# A minibinder against Leptospira ribonuclease VapC

The binder covers a largely helical surface of the Leptospira ribonuclease VapC, where hydrophobic side chains are bordered by loops and charged residues. All structures here are computed, and each effect on binding is a prediction drawn from the modelled interface, with nothing measured.

Target sequence: MKLLVDTSVWSEALRRKGKTLKSEETFLYQIIQTEDDISVTGIILQEILTGIREPKIFSEIEEQFRYFTFLSPSERDHIEAAKLRNALSKKGIVLATIDALIAQLAITYNLILATYDNDFLRLSGITKLKTLNFEDYKKSKRKRNID

Starting binder: MPTPEQMARAAARELRRHGGRKSAEELFAYVARHFGLPDPLSPRQKSAVAAMMIRFRMRGEEDQDDQ

Each round changes the incumbent, the best binder so far, and is judged against it.

## Round 1: S23Y/A50K

Binder S23 grazes target E63, while A50, on the binder's third helix, packs against target Q64, Y67 and F68. The S23Y/A50K variant is predicted to be severely impaired. No reliable pose emerges. Lysine may be too large for the space around position 50, but either change could be responsible.

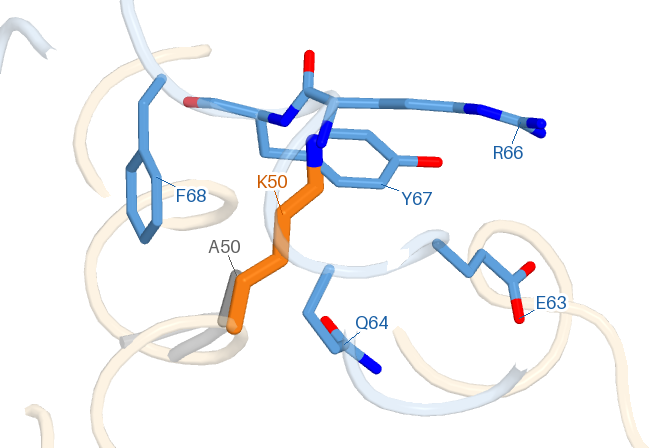
A50K laid onto the earlier pose near target Q64, Y67 and F68, with the old side chain gray, the new one orange and target residues blue. These views use one predicted model apiece and draw its polar contacts as dashes; the text follows the consensus of the predictions, so the two can differ.

## Round 2: A24M/A48K

Binder A24 packs on target E63 and Y67, with a backbone hydrogen bond to E63. A48 only brushes target I32 and E35. Predicted affinity increases, and A24M/A48K becomes the incumbent.

M24 adds packing on target Q64. K48 lies against target I32 and hydrogen-bonds to the backbone of I31, T34 and D36, whose carbonyls suit its positive tip. Binder R44 also gains salt bridges to target E35 and D37. Either change may contribute.

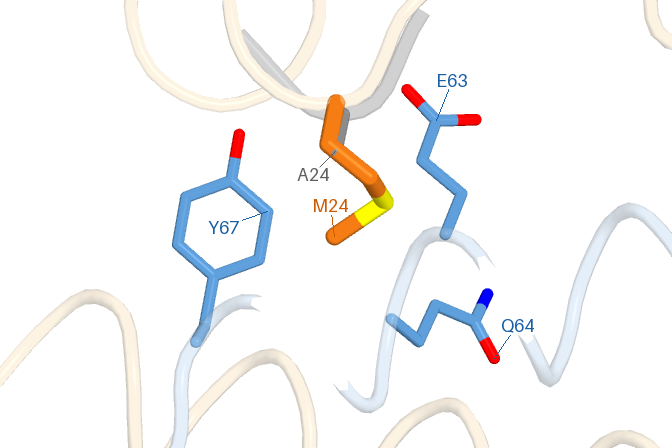
A24M beside target E63, Q64 and Y67.

## Round 3: K22L/R55I

Binder K22 has no stable contact, and R55 hydrogen-bonds to target S23 and T26. Under K22L/R55I, computed affinity moves upward, and both changes are kept. L22 stays off the target, while I55 packs on target A13 and L28. A nonpolar side chain plausibly suits this patch better, though K22L could help indirectly.

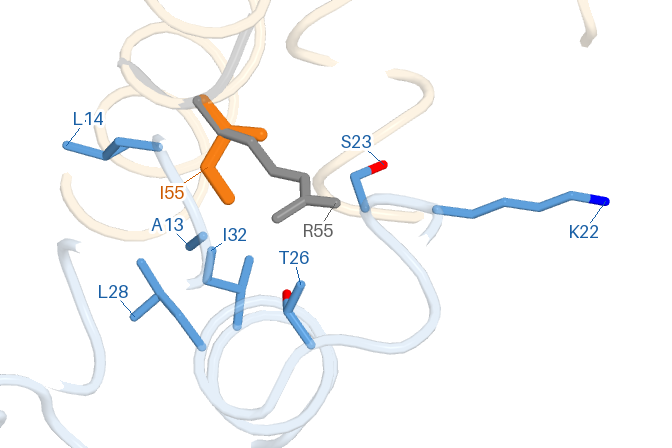
R55I among target A13, S23, T26 and L28.

## Round 4: E5D

Binder E5, on the first helix, packs on and hydrogen-bonds to target Y29. Carrying E5D, the binder is expected to bind like the incumbent, which stays. The shorter acid keeps both interactions, so the extra length appears unnecessary.

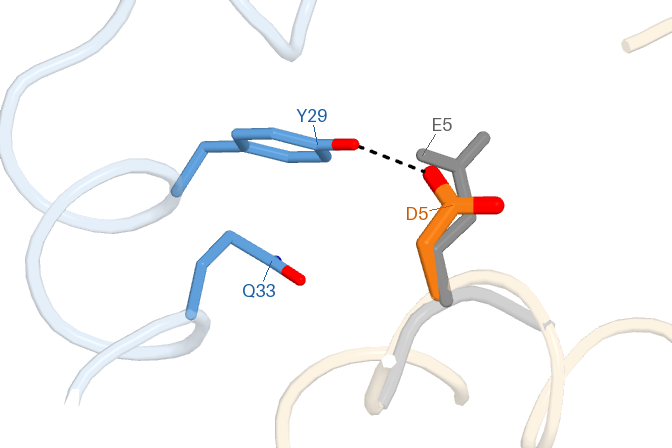
E5D near target Y29 and Q33.

## Round 5: A51G

Binder A51 packs against target I32 and F68. The computed call for A51G is no difference, and alanine remains. Glycine hardly reaches either residue, but binder S47 and A50 regain contact with target Y67, perhaps offsetting the lost methyl group.

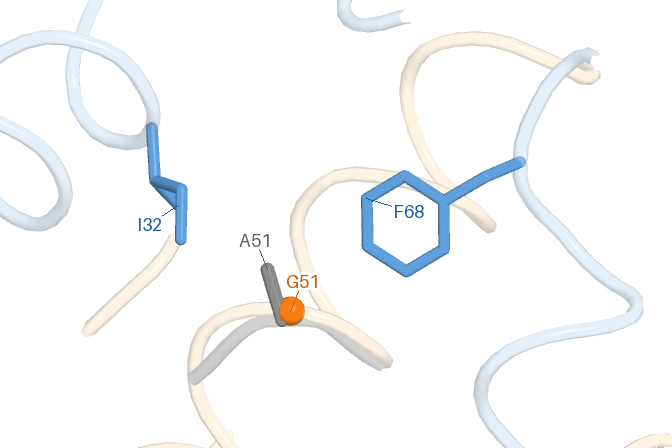
A51G beside target I32 and F68.

## Round 6: I54F/M58W

Binder I54 sits among target W10, L14, I61, Q64, F65 and F68, and M58 packs on target L14, I52 and I61. With I54F/M58W, predicted association is disfavored relative to the incumbent.

F54 gains target A13 and L28 but loses Q64 and F68, while W58 adds I57. The rings may fit this hydrophobic center less well than the aliphatic chains, though their effects cannot be separated.

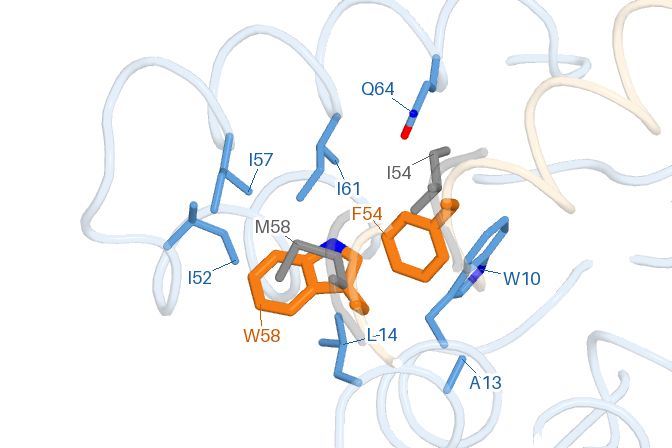
I54F/M58W among target W10, L14, I52 and I61.

## Round 7: E25Y/R59S

Binder E25 packs on and hydrogen-bonds to target Y67. R59 hydrogen-bonds to the backbone of target A13 and L21 and packs on L14 and S23. Modelled binding of the E25Y/R59S variant is impaired. Y25 only skims target Y67, and S59 scarcely reaches R16 and S23. Both positions lose hydrogen bonds, so either could explain the decline.

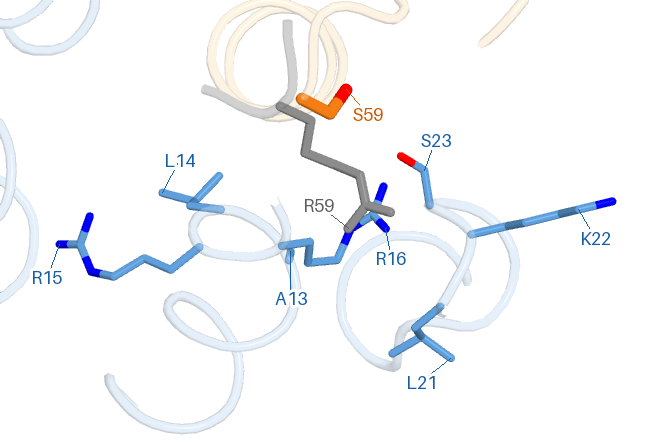
R59S near target A13, R16, L21 and S23.

## Round 8: E5I/R57H

Binder E5 hydrogen-bonds to target Y29, while R57 packs on target I57 and I61 and forms a salt bridge with E60. With E5I/R57H, predicted affinity decreases. I5 packs on target Y29 and Q33 without the hydrogen bond, and H57 makes only glancing contact with E60 and I61. The missing salt bridge is a plausible cause, though not an isolated one.

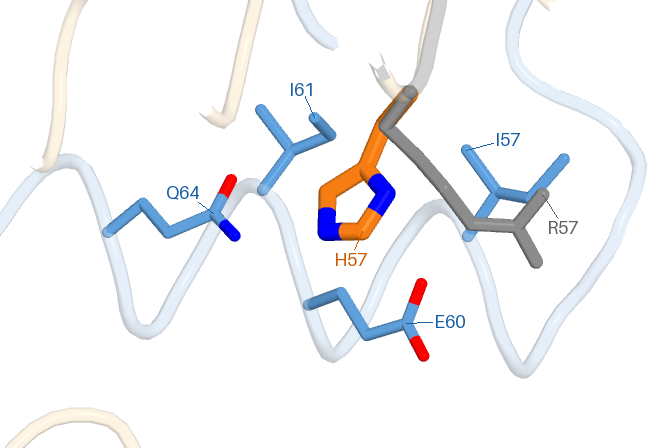
R57H near target I57, E60 and I61.

## Round 9: A50Y/G60W

Binder A50 rests on target Q64, and the loop residue G60 makes no lasting contact. Under A50Y/G60W, computed affinity moves downward. W60 reaches target R16. Y50 packs on target E63, Q64 and Y67, the same residues that binder M24 loses. Tyrosine may displace its neighbor, although G60W could also matter.

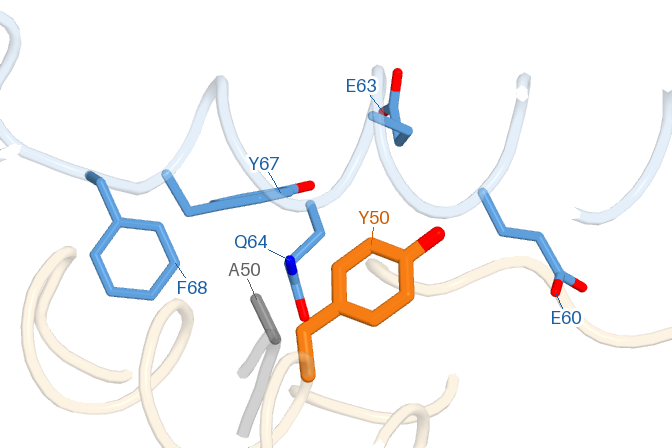
A50Y beside target E63, Q64 and Y67.

## Round 10: R59L

Binder R59 reaches the backbone of target A13 and L21. Carrying R59L, the binder is expected to bind far worse than the incumbent. Leucine packs on target R16 and S23 but, like serine in round 7, makes neither hydrogen bond. This site probably needs arginine's reach and hydrogen-bond donors.

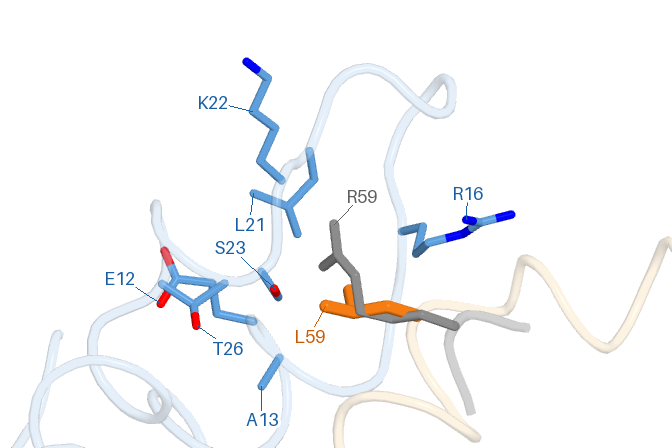
R59L near target A13, R16, L21 and S23.

## Round 11: F56L

Binder F56, on the third helix, has no consistent target contact. The computed call for F56L is better, making it the incumbent. L56 also stays clear of the target. Binder S47 regains a hydrogen bond to the backbone of target Y67, while K48 loses one to target I32. These contacts do not explain the gain.

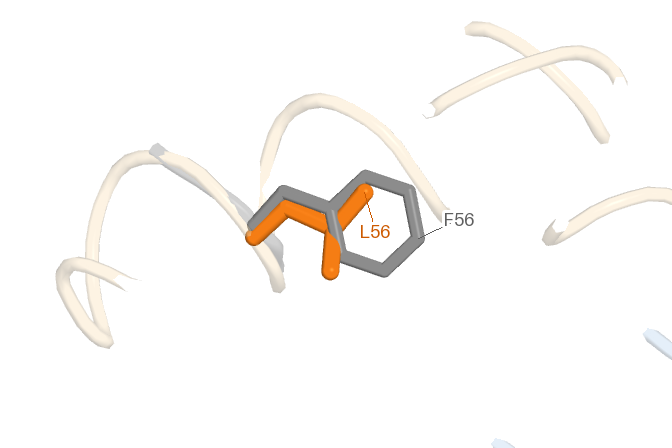
F56L, with no target residue close enough to be drawn.

## Round 12: M52W

Binder M52 lies against target Y29 and I32. With M52W, predicted association is on par with the incumbent, and methionine stays. Tryptophan packs on the same residues, though binder E5 loses its hydrogen bond to Y29. The site seems to accept bulk without rewarding it.

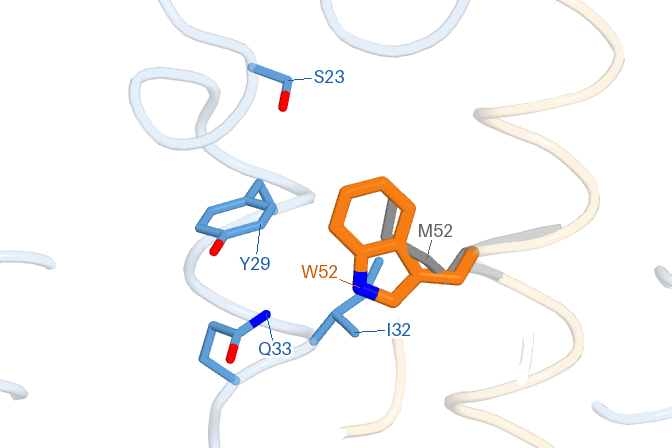
M52W beside target Y29 and I32.

## Round 13: E5D/A50Q

Binder E5 hydrogen-bonds to target Y29, and A50 packs on target Q64. Modelled binding of the E5D/A50Q variant is severely impaired.

D5 keeps its hydrogen bond but sits near the like charge of target E24. Q50 hydrogen-bonds to the backbone of target Q64 and Y67, while binder M24 loses E63 and Q64. Because E5D alone is neutral on an earlier incumbent, crowding at position 50 is the likelier cause.

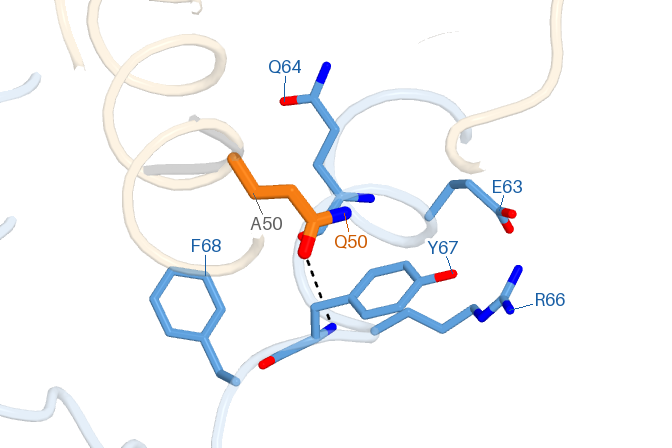
A50Q near target E63, Q64 and Y67.

## Round 14: K48Y

Binder K48 hydrogen-bonds to the backbone of target I31, T34 and D36 and packs on I32 and I38. With K48Y, predicted affinity decreases. Tyrosine trades these for packing and a hydrogen bond at target E35, and binder R44 loses its salt bridge to that residue. A flexible cation apparently suits this acidic loop better.

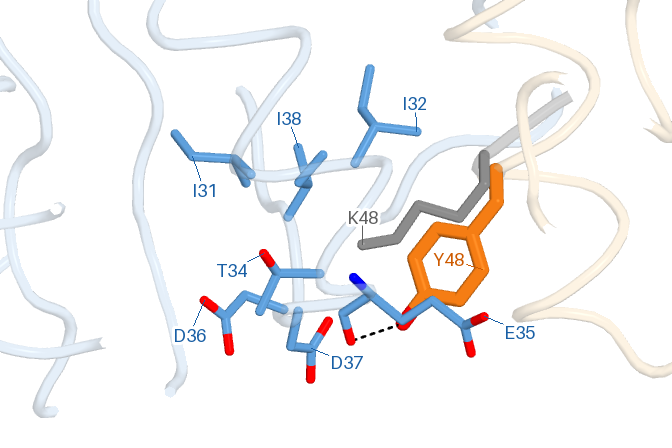
K48Y beside target I31, T34, E35 and D36.

## Round 15: A51I

Binder A51 sits against target I32 and F68. Under A51I, computed affinity moves sharply downward. Isoleucine adds target W10 and I38, but binder S47, K48 and A50 each lose contact with a partner. Since glycine is tolerated, the likely problem is bulk that unseats the helix.

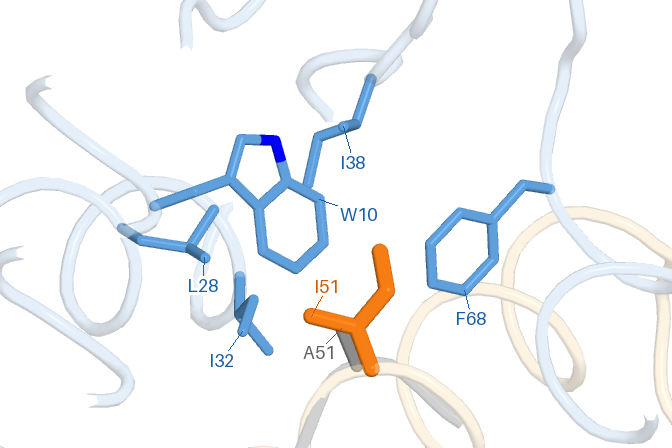
A51I among target W10, I32, I38 and F68.

## Round 16: E25D/R57F

Binder E25 packs on and hydrogen-bonds to target Y67, and R57 pairs with target E60. Carrying E25D/R57F, the binder is expected to bind worse than the incumbent. D25 keeps the hydrogen bond but not the packing. F57 packs on target E60 and I61 with no charge to offer. As in round 8, the lost salt bridge is a suspect, but the companion change may share the cost.

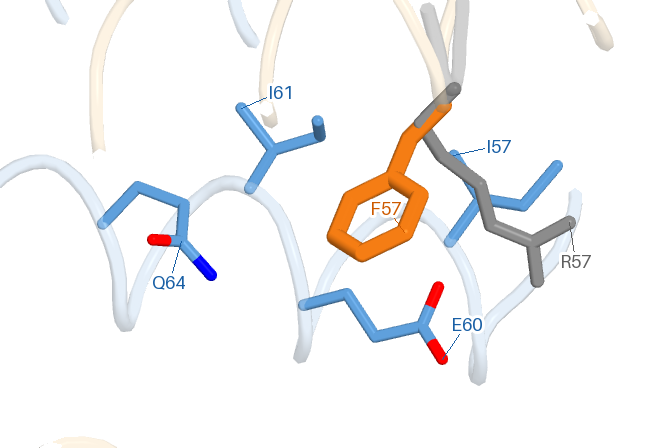
R57F near target I57, E60 and I61.

## Round 17: M24A/K46M

Binder M24 packs on target E63, Q64 and Y67, and K46 on target Y67. The computed call for M24A/K46M is worse. A24 gives up Q64, M46 still packs on Y67, and binder S47 loses its hydrogen bond to the Y67 backbone. This fits a useful role for M24, without excluding a cost from K46M.

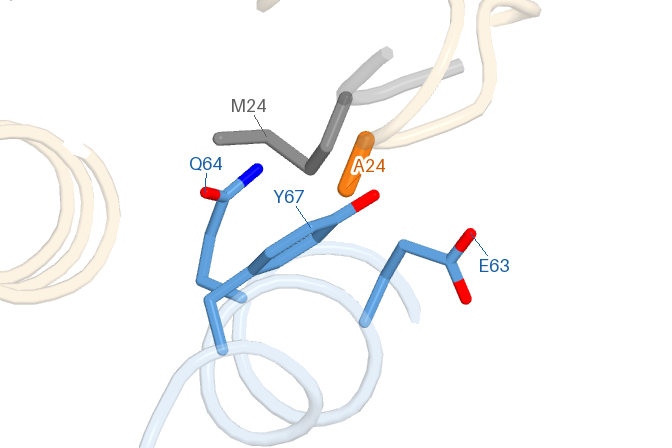
M24A beside target E63, Q64 and Y67.

## Round 18: M58F

Binder M58 packs on target L14, I52 and I61, with a backbone hydrogen bond to R16. With M58F, predicted association is strongly disfavored. Phenylalanine keeps these contacts and adds target I57, yet binder R57 loses its packing on I61, and R59 its packing on L14. A rigid ring probably fits less well than flexible methionine, consistent with round 6.

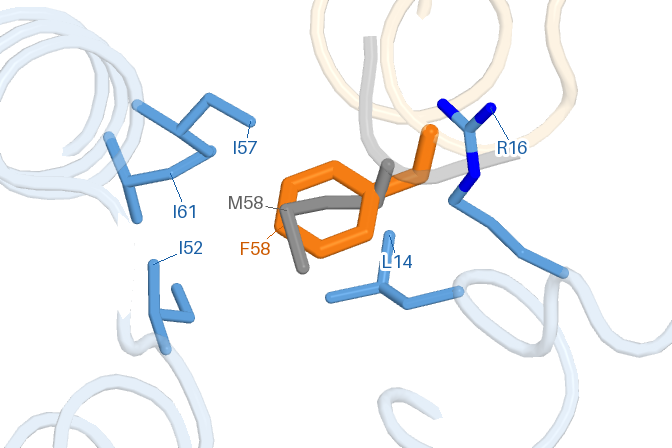
M58F among target L14, I52, I57 and I61.

## The resulting design

The best design is the round 11 incumbent, carrying K22L/A24M/A48K/R55I/F56L. It has a confidently modelled interface and is predicted to bind far better than the starting binder.

Final binder: MPTPEQMARAAARELRRHGGRLSMEELFAYVARHFGLPDPLSPRQKSKVAAMMIILRMRGEEDQDDQ

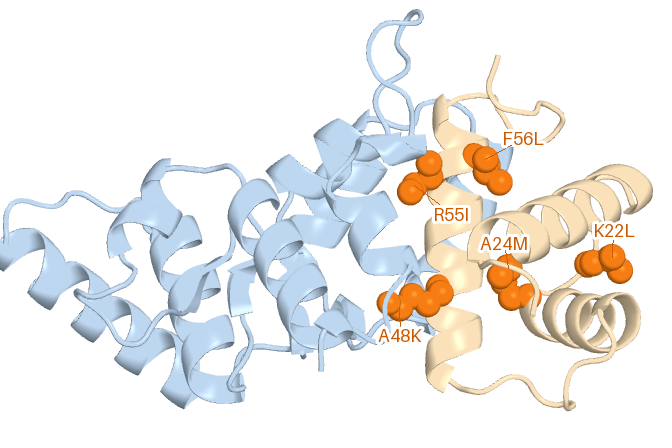
The final complex, with the target pale blue, the binder pale orange and side chains that differ from the start as orange spheres.

## What this target wants from a binder

The predictions favor an aliphatic center on the binder's third helix. Binder I54, I55 and M58 cover the target patch that includes W10, L14, L28, I52, I61 and F68. Aromatic replacements fare poorly at 58, and possibly at 54. Small residues are favored at binder positions 50 and 51, with the clearest evidence at 51.

Around this center, the predictions favor long, positive side chains. Binder K48 and R59 hydrogen-bond to the target backbone, and replacing either alone weakens predicted binding. Binder R57 pairs with target E60, though it is only tested alongside other changes. The same caveat applies to binder M24 and E25 along the target helix bearing E63, Q64 and Y67.

Binder position 5 accepts either acid on its own, 52 accepts methionine or tryptophan, and 56 prefers leucine to phenylalanine for no evident reason. Above all, the predictions argue against giving up the backbone hydrogen bonds of K48 and R59, or adding bulk that gains contacts at its neighbors' expense.